Designing a minibinder against a DUF58 domain-containing protein

The target is a DUF58 domain-containing protein from Rubripirellula, possibly just one domain of it. Its site brings together a helix, strands and loops, with a mix of aromatic and charged side chains.

Target sequence: MWFLLIPIAWLLVSFSLARMSGWAQLSKRYACREFAADETGRFRTATFGPIQYHSSLTFGVNNDGLQIAMPFLFRLGHPPLVVPWAEMHRIELDNRLYSHRVKVSFGKPAIVRATLPGWVRYRMPIEIRPH

The binder has 66 residues and two helices. Starting sequence: SAFLRFMQRPERGLEVEVRDLERVLRRMRERGEDVEDAEEELRGTRAMLRDVRRKVRELERAEAAQ

Predicted complex (target, then binder):
Amino acid sequence: MWFLLIPIAWLLVSFSLARMSGWAQLSKRYACREFAADETGRFRTATFGPIQYHSSLTFGVNNDGLQIAMPFLFRLGHPPLVVPWAEMHRIELDNRLYSHRVKVSFGKPAIVRATLPGWVRYRMPIEIRPH
Amino acid sequence: SAFLRFMQRPERGLEVEVRDLERVLRRMRERGEDVEDAEEELRGTRAMLRDVRRKVRELERAEAAQ
């Protein structure tokens, strides 16, 4: 009985984060498990709206778009996303003291503004890639 | 000390950044793409990593001397 409270609390946290970050809203359009990544990076940090996911995200990139996935434990509430590059706008470099990151708005009209690892931008079409 | 631990986080972050850029560069070269911007970023990131590592090692030596 009591050991069921831990999984339930975890699900509540996961779904609450997904709503606050805009991940739940993104998943309505961009939930997709199929992606042939050319490059991947695991355990990366990114910010979605007011929520920062620390060292937990997997990013995959190819010619067509960006895959974003949570670790297994958060996948309930955070389905994997595949966002085409064409669905991104207001793409800017965000120069932090110790890293270059990229700010993007996902969706047309915009669903959420995110700050992503800078390396993902090198697979963006040259026309939208921030300078 | 707390300051030593504070400086170790940017060191780890920069190490990850360098590895990401090295991988990106390798893939871009394999594809025959222009690597000029990525090479410049890698050089700058490596310089920052060297500076942070120097500071961390100074702090480690100071702490060990106490």
């Amino acid at each position: 009985m009591w050991f069921l409270l831990i999984p339930i609390a975890w699900l509540l946290v996961s779904f609450s984060l997904a709503r606050m970050s805009g991940w739940a809203q993104l998943s309505k359009r961009y939930a997709c498990r199929e992606f042939a990544a050319d490059e991947t990076g695991r355990f990366r940090t990114a910010t979605f709206g007011p929520i920062q996911y620390h060292s937990s995200l997997t990013f995959g990139v190819n010619n067509d778009g960006l895959q974003i996935a949570m670790p297994f434990l958060f996948r309930l509430g955070h389905p994997p996303l595949v966002v085409p590059w064409a669905e991104m706008h207001r793409i800017e470099l965000d120069n932090r003291l110790y890293s270059h990151r990229v700010k993007v708005s996902f969706g047309k009209p915009a669903i959420v503004r995110a700050t992503l690892p800078g390396w993902v931008r090198y697979r963006m079409p040259i026309e939208i890639r921030p300078h | 000390s707390a300051f030593l631990r504070f400086m170790q986080r940017p060191e780890r972050g920069l190490e990850v950044e360098v590895r990401d850029l090295e991988r990106v560069l390798r893939r871009m070269r394999e594809r025959g793409e222009d690597v000029e911007d990525a090479e410049e970023e890698l050089r700058g990131t490596r310089a920052m990593l060297r500076d942070v590592r120097r500071k961390v090692r100074e702090l480690e030596r100071a702490e060990a001397a106490q």

All structures and effects on binding here are computed predictions, not laboratory measurements. Every mutation is in the binder, and each variant is made from and compared with the template, the best design so far.

Does D20E/V24E/A38V compromise binding? In the first helix, D20 forms a salt bridge with target R44 and hydrogen-bonds to and rests on target W119, while V24 lies against target W119 and Y122. A38, in the second helix, also meets Y122. Yes, predicted binding is severely compromised, and no reliable pose emerges. A longer acid, a charge against aromatic rings or extra bulk could each be responsible.

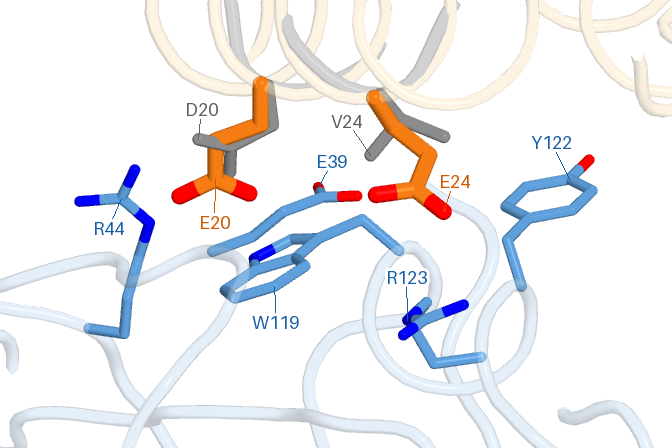
V24E and D20E, laid onto the earlier design's pose, near target R44, W119 and Y122, with old side chains gray, new ones orange and target residues blue. Here and below, any dashes link polar atoms that lie close in one sampled model; only those that persist from model to model count as bonds in the text.

What is the impact of R27K/E33P/E41I on binding strength? R27 lies against target E39, and E33, in the binder's loop, grazes target R123. E41 pairs with target R121, hydrogen-bonds to target Y122 and touches target H100. Predicted strength falls sharply, and the binder's placement becomes uncertain. Isoleucine cannot make the polar bonds of E41, though the proline or lysine may also contribute.

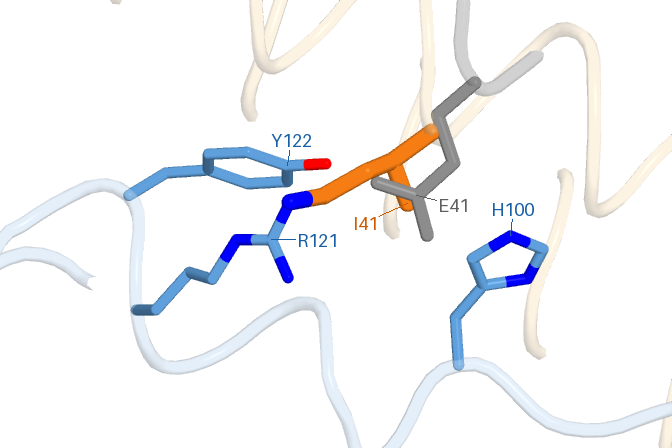
E41I beside target H100, R121 and Y122.

Is E17D/G44A a gain, a loss or neutral? E17 rests on target S99, and the binder's G44, in the second helix, has no stable contact. It is a predicted gain, and this variant becomes the template. D17 only brushes target H100 and A44 makes no lasting contact, so contacts do not explain it. Alanine may steady the helix better than glycine, but neither mutation is tested alone.

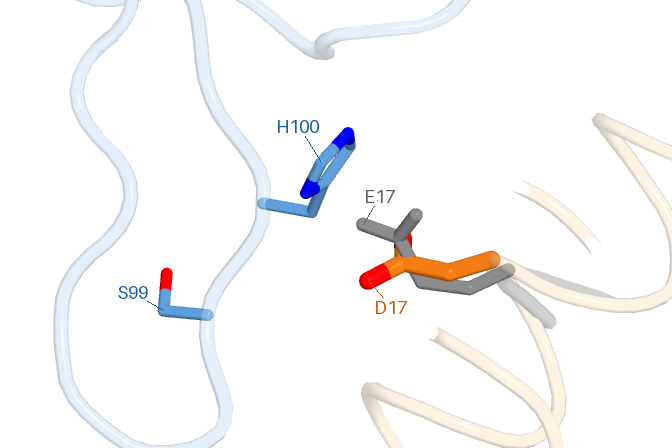
E17D beside target S99 and H100.

How does D20E/R23Y change affinity? D20 engages target R44 and W119, while R23 forms a salt bridge with target E39 and sits near the like charge of R44. It probably lowers affinity a great deal, and no dependable pose is found. Any relief from repulsion seems outweighed by giving up the E39 pairing, lengthening the acid at 20, or both.

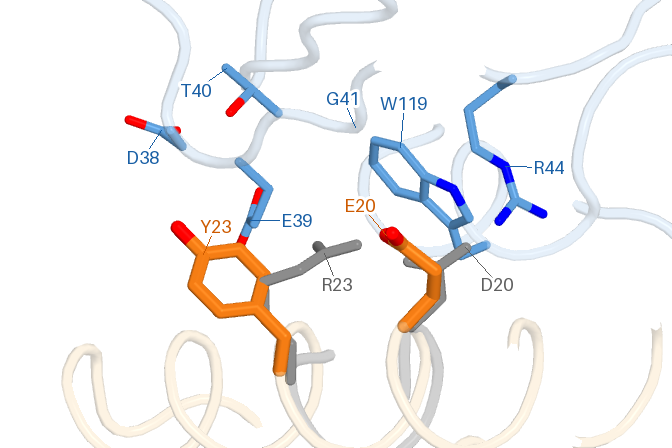
D20E and R23Y near target E39, R44 and W119.

Could A38K give the binder a tighter hold? A38 sets its methyl group against target Y122. No, the predicted hold is far looser, with no convincing pose. This lone mutation suggests that the spot suits a small side chain: lysine probably crowds the ring, and brings positive charge toward target R121.

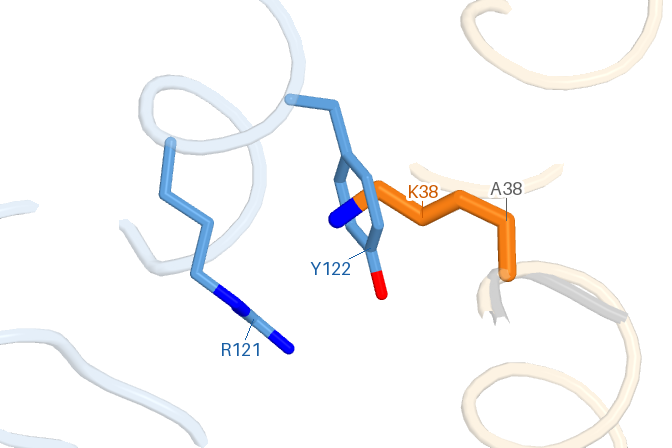
A38K, laid onto the earlier design's pose, near target R121 and Y122.

Does R9H/E41S/D51V gain or lose affinity relative to the template? R9 grazes target H54, E41 bonds with target R121 and Y122, and D51 hydrogen-bonds to target Y98. It is predicted to lose a great deal. H9 still grazes H54, S41 keeps only a hydrogen bond to R121, and V51 loses touch with the target. Binder E33 gains a salt bridge with target R123 and binder D37 a hydrogen bond to Y122, but these apparently cannot make up for the polar bonds lost at 41 and 51.

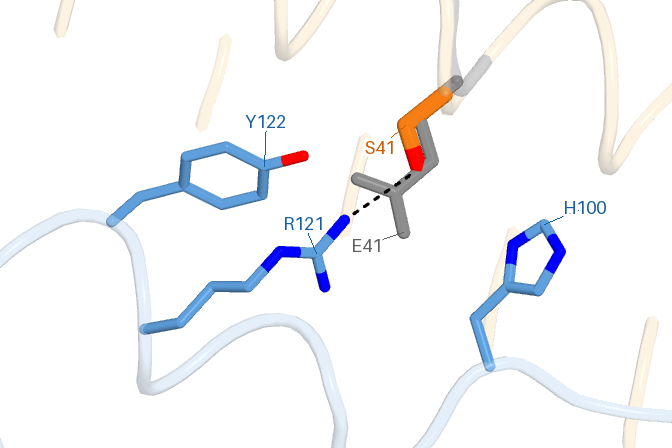
E41S beside target H100, R121 and Y122.

Does R31F/V52N weaken binding? R31 pairs with target E39 and lies against target R123 despite their like charges, while V52 touches target Y98. Yes, modelled binding is much weaker, and the pose is unresolved. Phenylalanine cannot form the salt bridge and asparagine is a more polar neighbour for the ring, so either could be the cause.

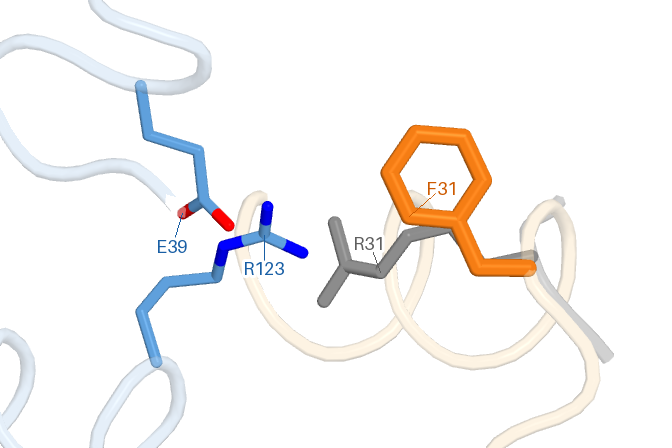
R31F, laid onto the earlier design's pose, near target E39 and R123.

What does D37A do to binding strength? D37, in the second helix, only skims target Y122. Predicted strength increases, and D37A joins the template. A37 skims Y122 just as lightly, so the contacts offer no explanation. Alanine favours helices more than aspartate does, and may help hold the neighbouring A38 and E41 in place.

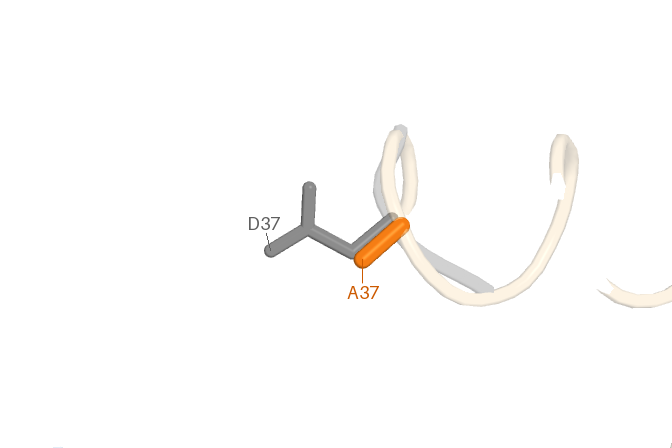
D37A, with no target residue close enough to be drawn.

Should D20N be called a gain, a loss or neutral? D20 makes its salt bridge with target R44 and its hydrogen bond with target W119. This is a large predicted loss, leaving no trustworthy pose. Asparagine keeps the size but drops the charge, so the salt bridge probably matters. The earlier glutamate variants hint that length matters too, although they carry other mutations.

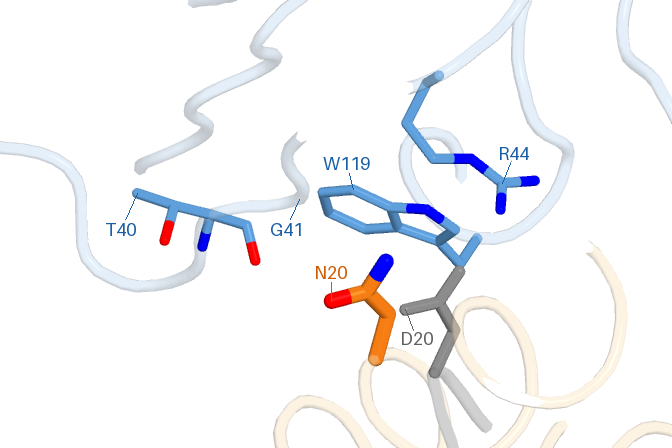
D20N near target R44 and W119.

How does affinity respond to P10V/R19E/E58Y? P10 rests on target Y98, while R19 and E58 have no persistent partners. Affinity is probably about unchanged, and the template stays. V10 still meets Y98, and E19 and Y58 remain free of stable contacts. One small nonpolar side chain seems able to stand in for another at 10.

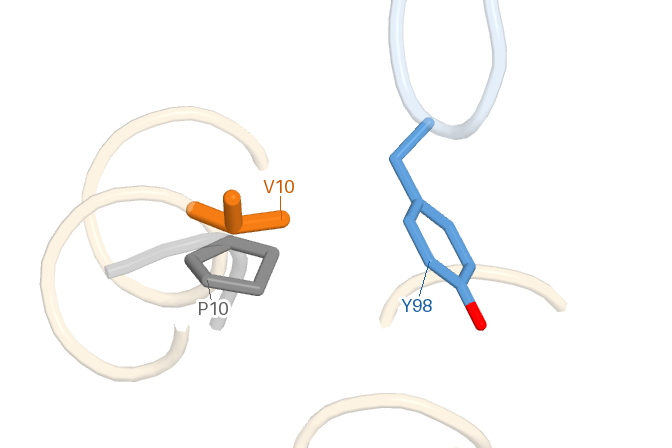
P10V beside target Y98.

Could V16W/D20S/A38L tighten the binder's grip? V16 lies against target R44, D20 bonds with R44 and target W119, and A38 touches target Y122. No, the expected grip is much looser, and the binder finds no clear position. Serine removes the charge at 20 and leucine enlarges 38, both sensitive positions, so little can be inferred about the tryptophan.

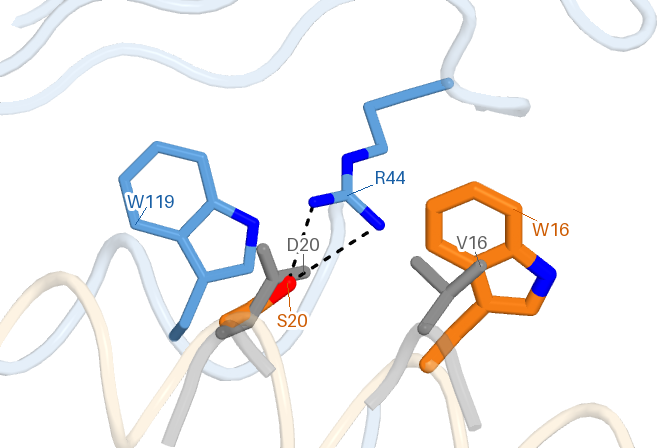
D20S and V16W near target R44 and W119.

Is affinity gained or lost with P10N/L14F/V24E? P10 and L14 both rest on target Y98, and V24 on target W119 and Y122. Much of the predicted affinity is lost, along with any reliable pose. Glutamate at 24 would put a charge against aromatic rings, a plausible cause, but the mutations beside Y98 could matter as well.

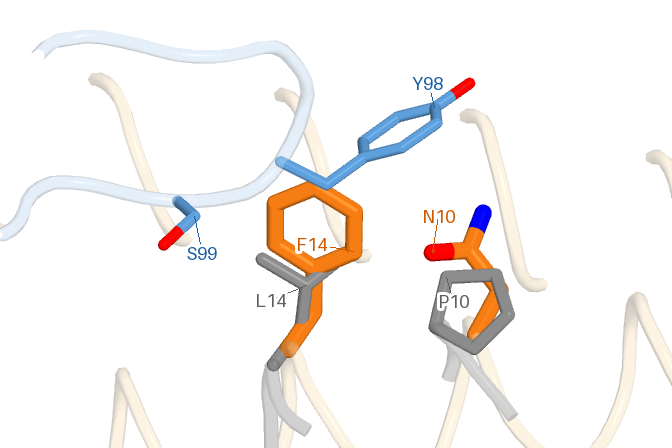
P10N and L14F, laid onto the earlier design's pose, near target Y98 and S99.

Is binding compromised by V16R/D20E/V24E? V16 and D20 both meet target R44, and D20 and V24 both meet target W119, with V24 also touching target Y122. Yes, the prediction is far worse, with no settled pose. The glutamates repeat a pair from the first variant, and arginine at 16 may add repulsion from R44.

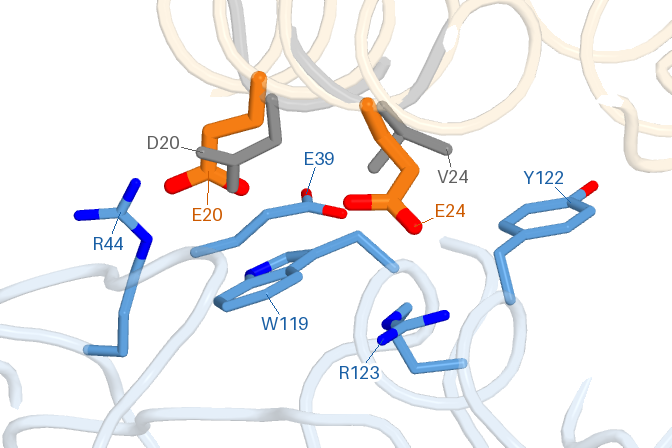
V24E and D20E, laid onto the earlier design's pose, near target R44, W119 and Y122.

What impact does E11L/D20E/A44F have on binding strength? Binder residues E11 and A44 lack stable contacts, whereas D20 engages target R44 and W119. Computed strength drops steeply, and the placement is uncertain. Every variant carrying D20E fares badly, which suggests that the acid's reach matters, though a bulky ring at binder position 44 could also interfere.

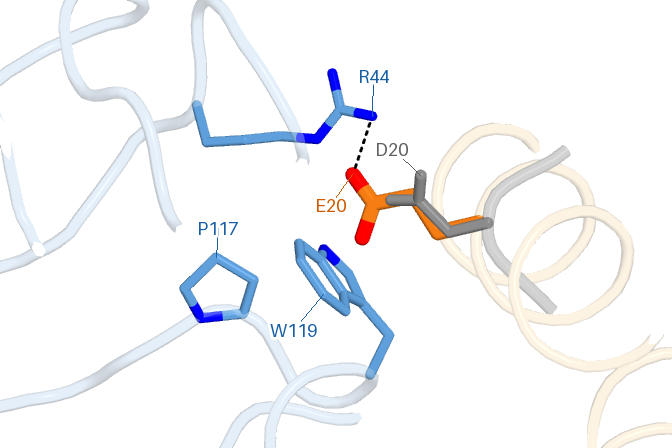
D20E near target R44, P117 and W119.

Does L21F/M48F count as a gain, a loss or neutral? L21 brushes target Y122, and M48, in the second helix, lies against target Y98. It is a large predicted loss, without a credible pose. Rigid phenylalanine rings may not fit where leucine and flexible methionine do, either against the target or between the binder's helices.

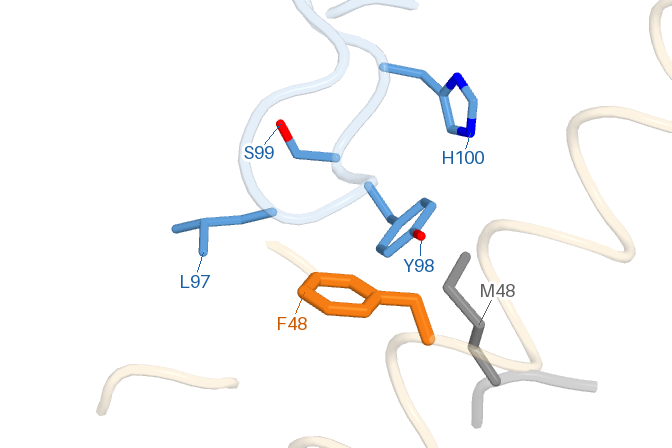
M48F near target L97, Y98, S99 and H100.

How does E58Y by itself change affinity? E58, late in the second helix, has no lasting contact with the target. It probably leaves affinity about the same, and the template is kept. Y58 finds no partner either, so the position seems too remote for a ring to help.

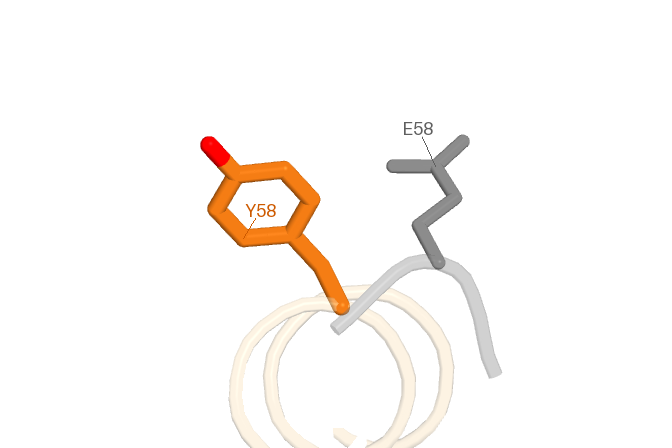
E58Y, with no target residue close enough to be drawn.

Could R19E/D51E/A62E give a tighter hold? In this template, R19 in the first helix and D51 and A62 in the second all lack stable target contacts. Yes, the predicted hold is tighter, and all three mutations are kept. The glutamates make no stable contacts themselves, but binder D17 now forms a salt bridge with target R101 and hydrogen-bonds to and rests on target S99. Binder P10 and V52 leave target Y98. Added negative charge may suit this arginine-rich site or shift the pose, but no single mutation can be credited.

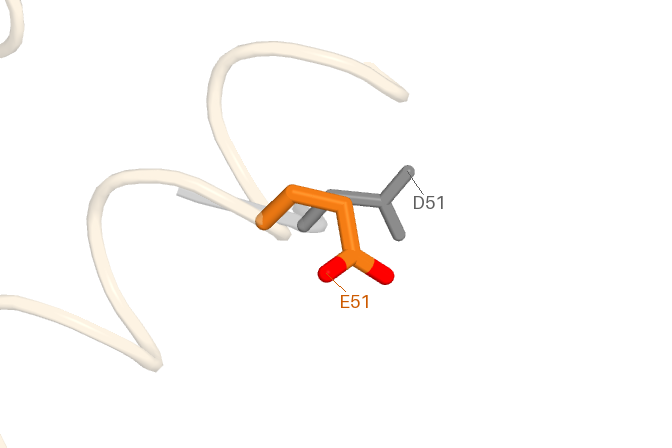
D51E, with no target residue close enough to be drawn.

That variant is the best overall. It carries E17D/R19E/D37A/G44A/D51E/A62E, has a confidently modelled interface and is predicted to bind far better than the starting design.

Final sequence: SAFLRFMQRPERGLEVDVEDLERVLRRMRERGEDVEAAEEELRATRAMLREVRRKVRELEREEAAQ

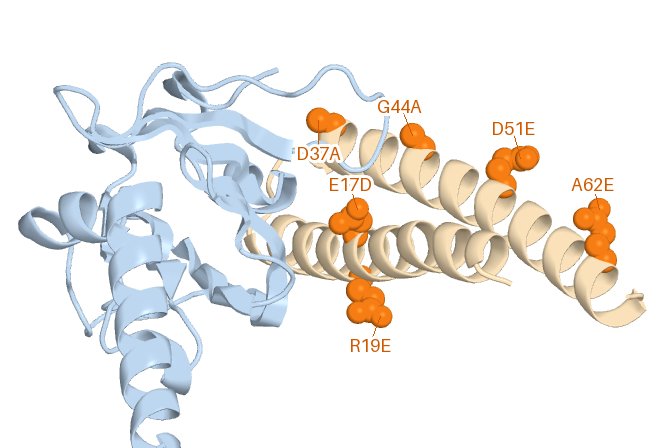
The final complex, with the target pale blue, the binder pale orange and side chains that differ from the start as orange spheres.

What does this target want from a binder? The predictions favour acids facing its arginines: aspartate at binder position 20 for target R44 and W119, glutamate at 41 for target R121 and Y122, and, in the final model, aspartate at 17 for target R101 and S99. Binder R23 and R31 pair with target E39, while binder R27 reaches the backbone of target D38.

Against the rings, they favour nonpolar side chains of modest size. Binder V24, M28 and A38 cover target Y122, with V24 also on target W119, and binder L14, A44 and M48 meet target Y98. Binder V16 rests on target R44, and binder T45 bonds to the backbone of target S99.

The clearest things to avoid, by prediction, are removing the charge at 20 and placing lysine at 38. Lengthening D20, charging V24, replacing E41 or the arginines facing target E39, and adding large rings at the interface also look unfavourable, though only in combination with other mutations. The predicted gains come from the margins, in variants that add helix-friendly alanines or peripheral acids while leaving the central contacts intact.